# Side-chain swaps in a nanobody against a KilA-N domain protein

The target is a KilA-N DNA-binding domain-containing protein from Rhodobacterales.

Target sequence: MSAAKFGRSVGLRDHGGFIALIEAGHVSAIRQKNPKTGRQQYWLSEEEIASFHGRFVTLTTLSNETGHHRNTLKSLLEASRVARFSQDDRDFGANFLREEAIAALQ

Starting nanobody, numbered sequentially along the chain: EVQLVESGGGVVQPGGSLRLSCVASRINFRLSVMAWYRQTPGNQRDWLATILANGETAYADSVKGRFTVSRDNAKNTVYLQMNSLRPEDTALYYCRDEVYRYWGQGTLVTVSS

Predicted structure:
Amino acid sequence: MSAAKFGRSVGLRDHGGFIALIEAGHVSAIRQKNPKTGRQQYWLSEEEIASFHGRFVTLTTLSNETGHHRNTLKSLLEASRVARFSQDDRDFGANFLREEAIAALQ
Amino acid sequence: EVQLVESGGGVVQPGGSLRLSCVASRINFRLSVMAWYRQTPGNQRDWLATILANGETAYADSVKGRFTVSRDNAKNTVYLQMNSLRPEDTALYYCRDEVYRYWGQGTLVTVSS
């Protein structure tokens, strides 16, 4: 699956979002040059997709898993002071460490 | 402490079936991501299958169509149904909690004539 398609499916933007997670080394992906356009593209195996879900949740995936509305989850995470996953004062969208998010929901 | 206990391993003939179980304790099992791995002597552990919190599954190509991972959240248990077993499936099978990265002790599966 292309990284762009997967990132959008979990509710993260392309630029400054899921692609940035890959480029920052937080998600493994296969880098390939598109032979028609010459642009670099990222592709995810099933194992790499599963690895993302083991480490991270988004508001989109956590809503699907818990049945809570996104706004409820946002409020619960804020109340427990669970911040968006970030590096160097920059986040990657509504993306959270799964360990922290599930601890907040207990 | 988190503890994962595998069971259901044994000796089976080629073409046979086995069902492995892994009981988890002291984790939020409903929201966890669980996986199965296997290991032969002298090799690294190979990923086989993952089951997500929402029940979606992923499989390695080597087992796709033959193995099925499932979960029972009421019992804090993940299963691996292994069908059409081959001698190359002989290995020590581990479950893993992918959130906290704990391993079970392993259960041995031997496929031989």

All structures and binding effects described here are predicted by computer, not measured in a laboratory.

1. The first mutant is V33P/V99Y. The binder's Val33, in CDR1, rests on target Gly54 and Arg98, and its Val99, in CDR3, on target Arg98 and Glu99. Given these swaps, the nanobody will likely bind far worse, so the starting design stays. No reliable bound arrangement emerges. Proline may distort the backbone or tyrosine may crowd the interface, but their effects cannot be separated.

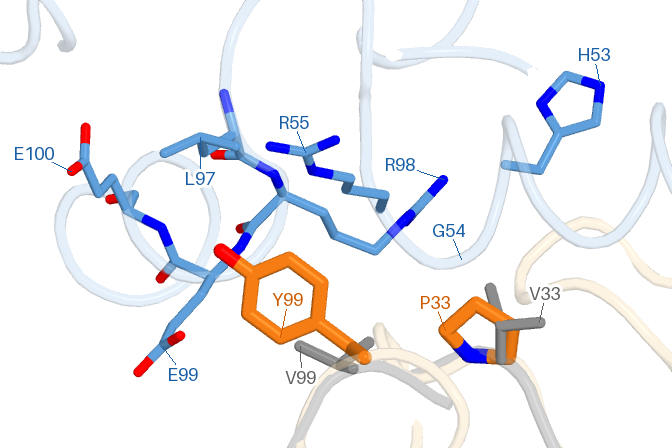
V33P/V99Y overlaid on the earlier pose near target Gly54, Arg98 and Glu99, with old side chains gray, new ones orange and target residues blue. Dashes in these pictures mark polar contacts in a single prediction; a bond that most other predictions lack is treated as absent in the text.

2. V99T/Y100R changes CDR3, where Val99 lies against target Arg98 and Glu99, and Tyr100 against target Glu99. This double swap strengthens predicted binding and is carried forward. Both new residues keep those contacts, and Thr99 adds a hydrogen bond to the backbone of target Gly54. Threonine offers a hydroxyl on a valine-like shape, while arginine brings positive charge near a glutamate; either or both could explain the gain.

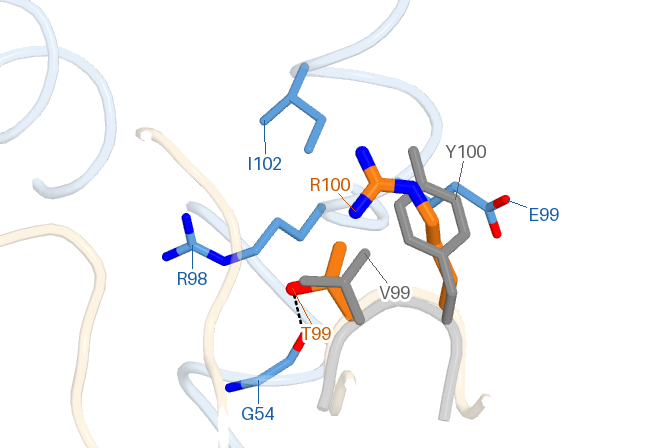
V99T/Y100R with target Gly54, Arg98, Glu99 and Ile102.

3. L31A shortens a CDR1 leucine that touches target Glu65, Thr66 and Ile102 and hydrogen-bonds through its backbone to target Arg98. The predicted verdict is a severely impaired binder compared with the best design so far. The mutant cannot be placed with confidence, suggesting that alanine is too small to supply the nonpolar packing this patch needs.

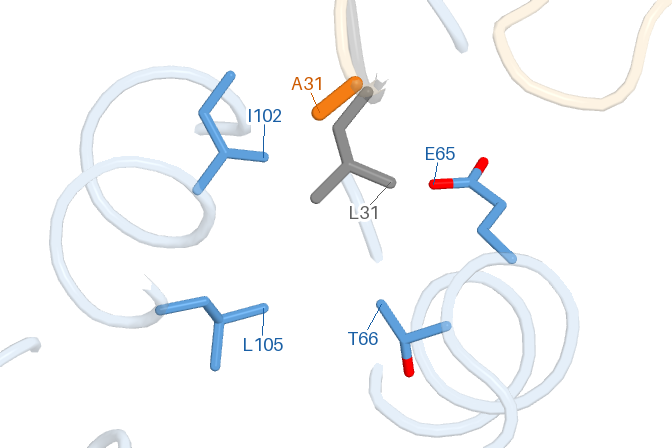
L31A overlaid on the earlier pose, with target Glu65, Thr66, Ile102 and Leu105.

4. R101V replaces a CDR3 arginine that only grazes target Arg55. With the best design so far as the baseline, it lowers predicted affinity. Val101 makes no lasting contact with the target, but losing so faint a touch does not explain the decline.

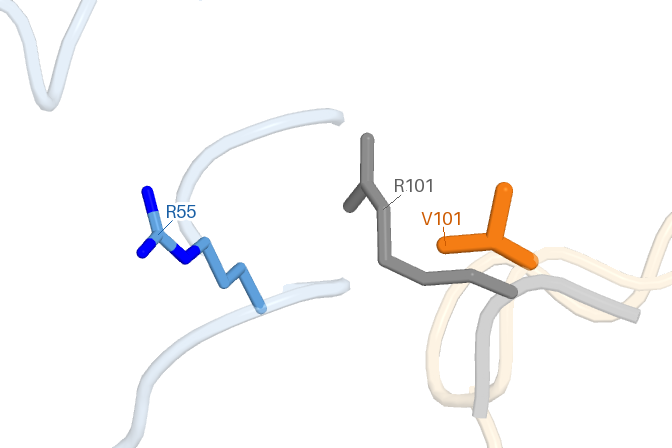
R101V with target Arg55.

5. T50N alters a CDR2 threonine that sits against target Ala50. The swap is expected to render the nanobody far less potent at binding than the best design so far. No dependable pose is found. Asparagine is more polar and lacks threonine's methyl group, so it probably fits poorly against alanine.

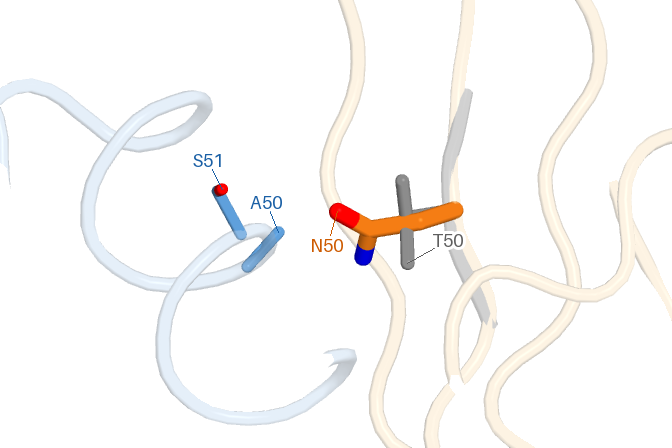
T50N overlaid on the earlier pose, with target Ala50 and Ser51.

6. E98I/R101F makes two charged CDR3 residues hydrophobic. The binder's Glu98 brushes target Gly54 and Arg55, and its Arg101 brushes that same arginine. According to the prediction, the mutant is far worse at holding the target. Neither new residue makes steady contact, the pose shifts, and binder Leu31 loses target Thr66. The original residues may help position the loop despite touching little themselves.

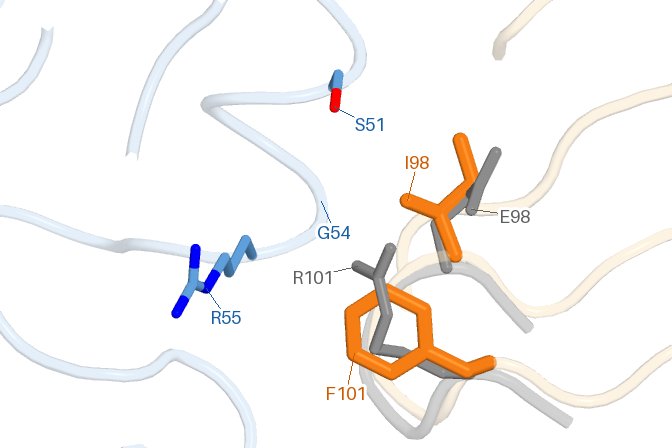
E98I/R101F with target Ser51, Gly54 and Arg55.

7. L31M/R101H spans CDR1 and CDR3. Binder Leu31 meets target Glu65, Thr66 and Ile102, with a backbone hydrogen bond to target Arg98, while binder Arg101 skims target Arg55. With these swaps, the nanobody will likely bind far worse. Met31 keeps the hydrogen bond and most of the packing, trading target Glu65 for Leu105, and His101 has no stable contact. These modest changes do not explain so large a drop, and neither swap can be singled out.

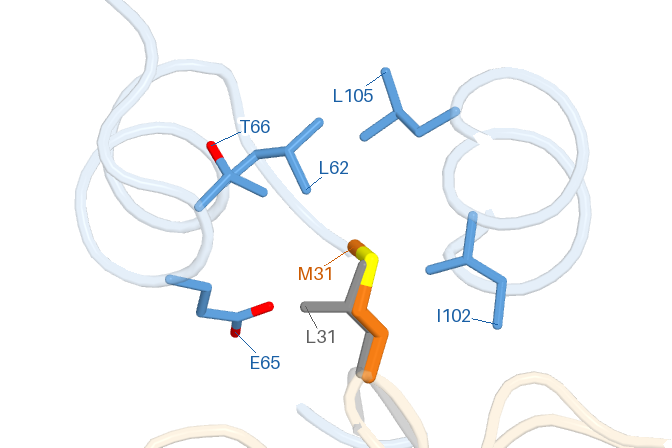
L31M with target Glu65, Thr66, Ile102 and Leu105.

8. A58Y enlarges a CDR2 alanine that scarcely reaches target Glu46 and Ala50. This single swap greatly strengthens predicted binding and joins V99T/Y100R in the best design so far. Tyr58 lies across target Glu46, Ile49 and Ala50, and the binder's framework Trp47 gains contact with target Glu46. The broad ring probably covers helix surface that alanine leaves open.

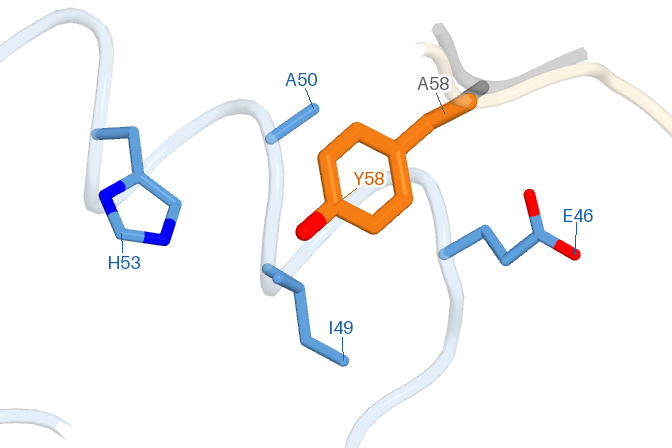
A58Y with target Glu46, Ile49, Ala50 and His53.

9. N54S/Y58A shrinks two CDR2 residues: Asn54, which lightly touches target Glu65, and Tyr58, which covers target Glu46, Ile49 and Ala50. The computed verdict is a greatly impaired binder. Ser54 has no steady contact, Ala58 hardly reaches the helix, and target Glu46 loses both its packing with binder Trp47 and its hydrogen bond to the backbone of binder Tyr59. Given mutant 8, removing the ring probably explains much of the loss.

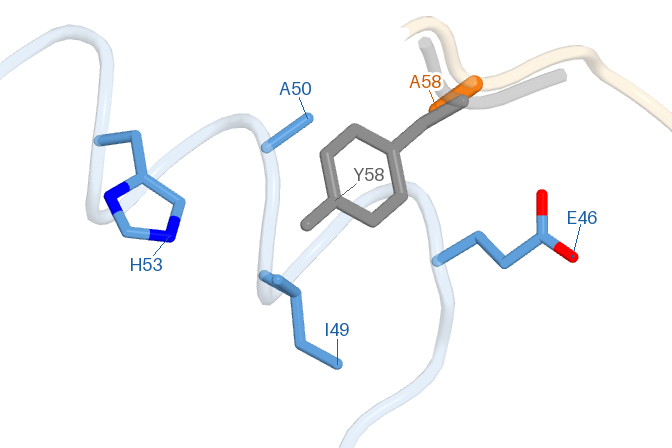
Y58A with target Glu46, Ile49, Ala50 and His53.

10. S32P/Y58R replaces CDR1 Ser32, in glancing contact with target Ile102, and the CDR2 tyrosine on target Glu46, Ile49 and Ala50. Against the best design so far, the pair sharply lowers modelled affinity. Arg58 touches target Ile49 and forms a salt bridge with target Glu46, but binder Lys64 and Tyr59 lose their bonds to that glutamate. Pro32 makes no lasting contact, and binder Leu31 leaves target Thr66, although binder Asn54 gains target Glu65. The new salt bridge may merely displace existing bonds, and proline may also strain CDR1.

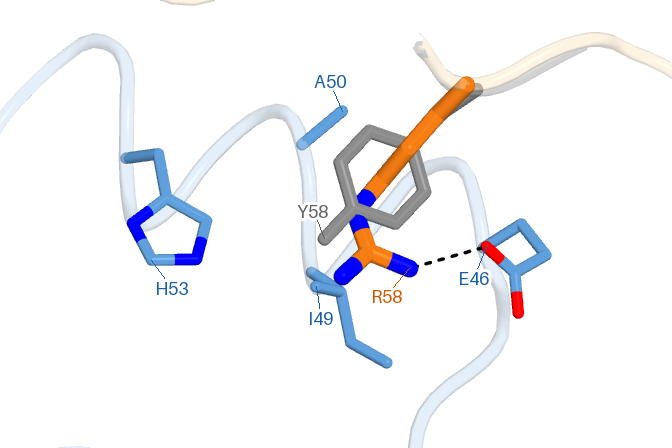
Y58R with target Glu46, Ile49, Ala50 and His53.

11. V33A/T99D changes binder Val33, which rests on target Gly54 and Arg98, and binder Thr99, which bonds to the backbone of that glycine and touches target Arg98 and Glu99. The swaps are expected to leave the nanobody far less potent at binding. Asp99 forms a salt bridge with target Arg98, but both positions lose target Gly54. Binder Leu31 loses its hydrogen bond, and binder Thr50 and Ala53 their packing, while other contacts form, including a hydrogen bond from binder Asn54 to the backbone of target Asn64. The new interactions apparently cannot replace the original fit.

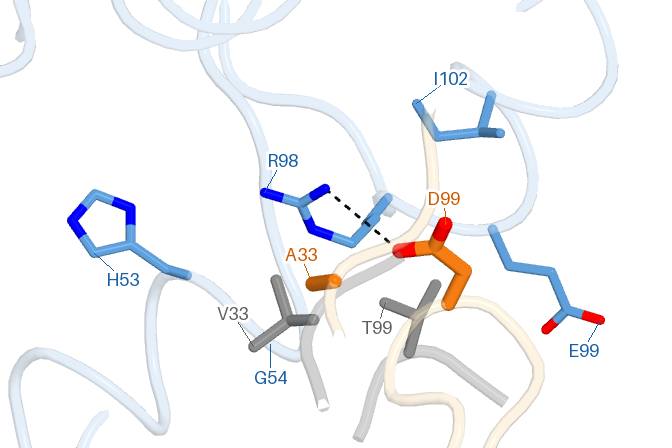
V33A/T99D with target His53, Gly54, Arg98 and Glu99.

12. L52G removes the CDR2 side chain that leans on target His53. The prediction makes this mutant far worse at holding the target. No convincing complex emerges, probably because glycine offers nothing to pack against the histidine ring and may loosen the loop.

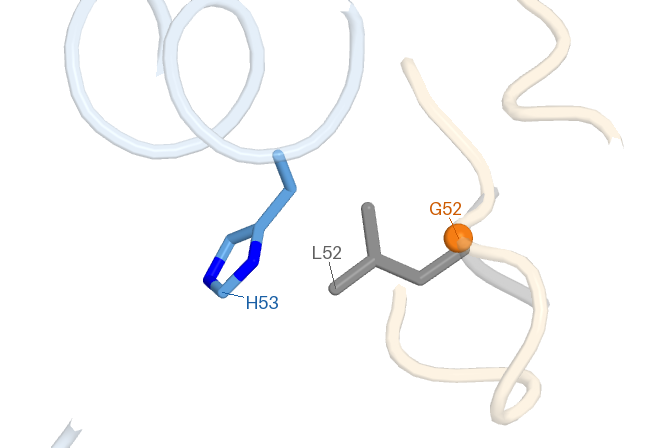
L52G overlaid on the earlier pose, with target His53.

13. L52N exchanges the same leucine, next to target His53, for a polar residue of similar size. Given this swap, the nanobody will likely bind far worse. Asn52 only grazes the histidine, although binder Tyr58 now reaches it and binder Leu31 gains target Glu65. Together with L52G, this suggests that the position needs nonpolar bulk.

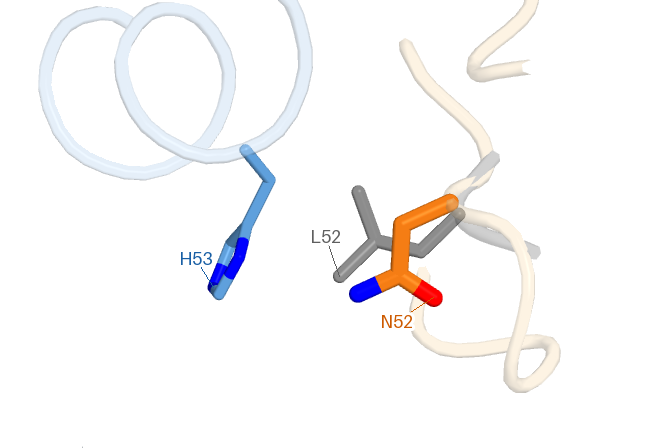
L52N with target His53.

14. Y58S/R100Y replaces binder Tyr58, on target Glu46, Ile49 and Ala50, and binder Arg100, on target Glu99. The double swap greatly weakens predicted binding. Ser58 makes only faint contact, whereas Tyr100 touches target Glu99 and Ile102, and binder Glu98 settles against target Gly54. The added CDR3 packing seemingly cannot offset losing the CDR2 ring, the positive charge, or both.

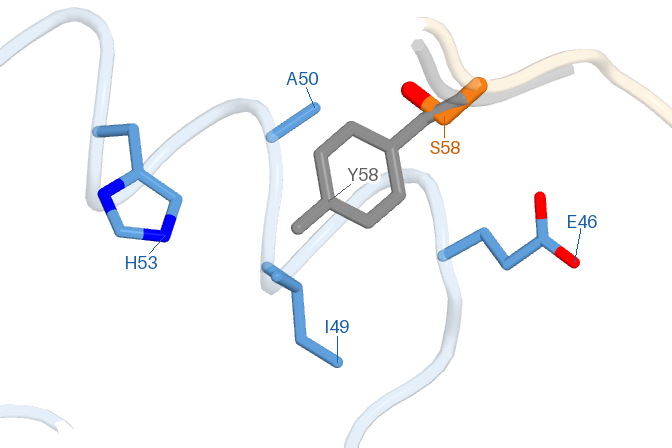
Y58S with target Glu46, Ile49, Ala50 and His53.

15. A53R puts a long, positive side chain where a CDR2 alanine touches target Glu65. The predicted verdict is a severely impaired binder. No trustworthy pose is found. Although the charges are complementary, there is probably too little room for arginine.

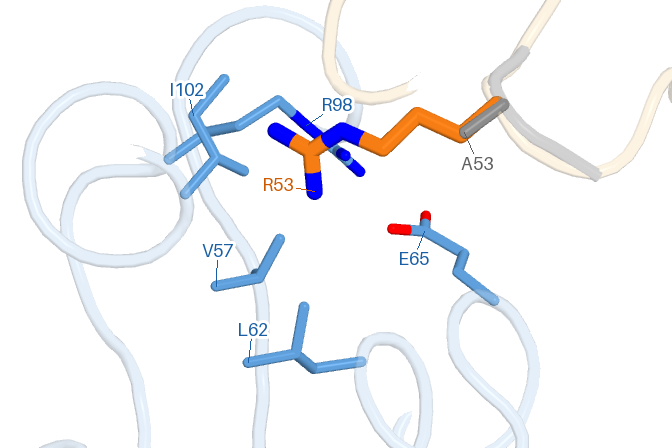
A53R overlaid on the earlier pose, with target Val57, Leu62, Glu65, Arg98 and Ile102.

16. Y58N changes only the binder tyrosine that spans target Glu46, Ile49 and Ala50. Relative to the best design so far, it steeply lowers computed affinity. Asn58 retains just target Ala50, supporting the idea that this helix favors a broad ring over a small polar group.

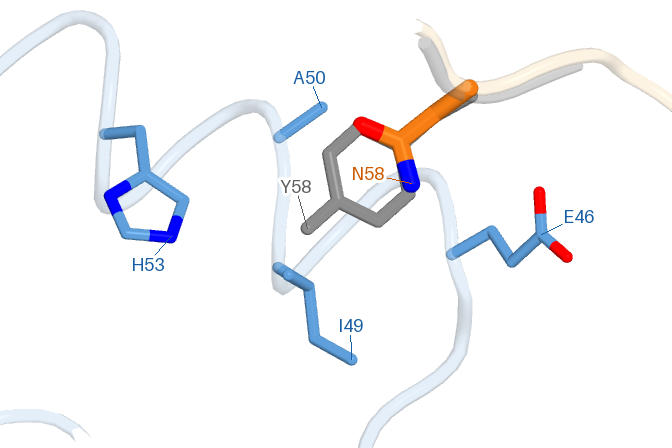
Y58N with target Glu46, Ile49, Ala50 and His53.

17. V33W enlarges the CDR1 valine beside target Gly54 and Arg98. It is expected to render the nanobody far less potent at binding than the best design so far. The mutant has no well-defined position on the target, plausibly because tryptophan overfills a space suited to valine.

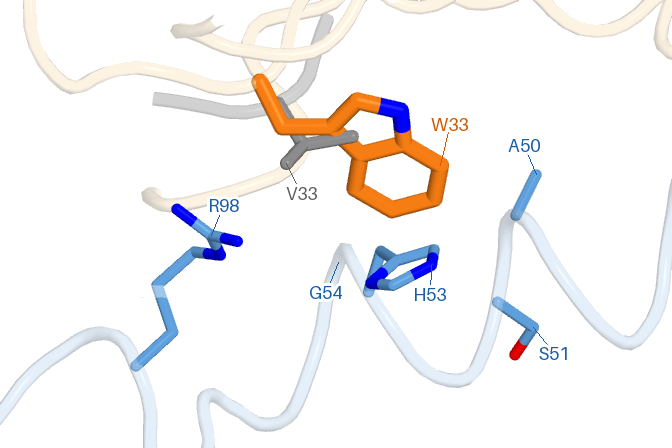
V33W overlaid on the earlier pose, with target Ala50, His53, Gly54 and Arg98.

The best design overall carries A58Y/V99T/Y100R. It has a confidently modelled interface and is predicted to bind far better than the starting nanobody.

Final sequence: EVQLVESGGGVVQPGGSLRLSCVASRINFRLSVMAWYRQTPGNQRDWLATILANGETYYADSVKGRFTVSRDNAKNTVYLQMNSLRPEDTALYYCRDETRRYWGQGTLVTVSS

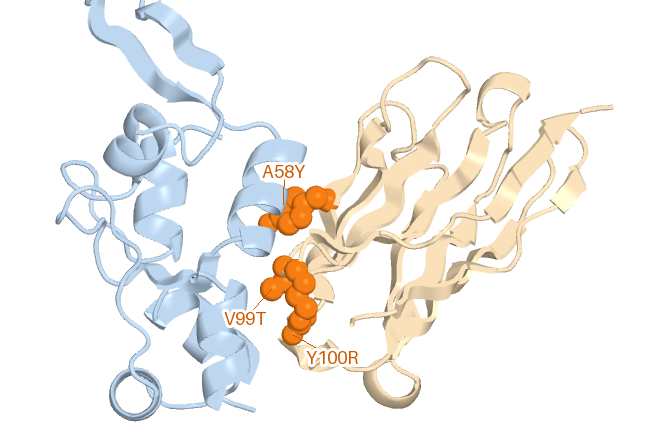
The final complex, with the target pale blue, the binder pale orange and the side chains from A58Y/V99T/Y100R as orange spheres.

The predictions favor close packing against this target's helices. The clearest gain comes from tyrosine at binder position 58, covering target Glu46, Ile49 and Ala50, while binder Trp47, Lys64 and the Tyr59 backbone also engage that glutamate. In CDR3, Thr99 and Arg100 are favored as a pair, offering a hydrogen bond to target Gly54 and a positive side chain beside target Glu99.

Elsewhere in the binder, the predictions favor keeping nonpolar Leu31 against target Thr66 and Ile102, Leu52 against target His53, and compact side chains at Val33, Thr50 and Ala53. Binder Arg30, never swapped, bonds to the backbone of target Glu65, and binder Arg101 is best kept although its contacts do not show why. The predictions argue against trimming the leucines or Tyr58, adding bulk at binder positions 33 or 53, and placing asparagine at 50 or 52. They also caution against trading existing contacts for a salt bridge, since both double mutants that do so are predicted to bind far worse.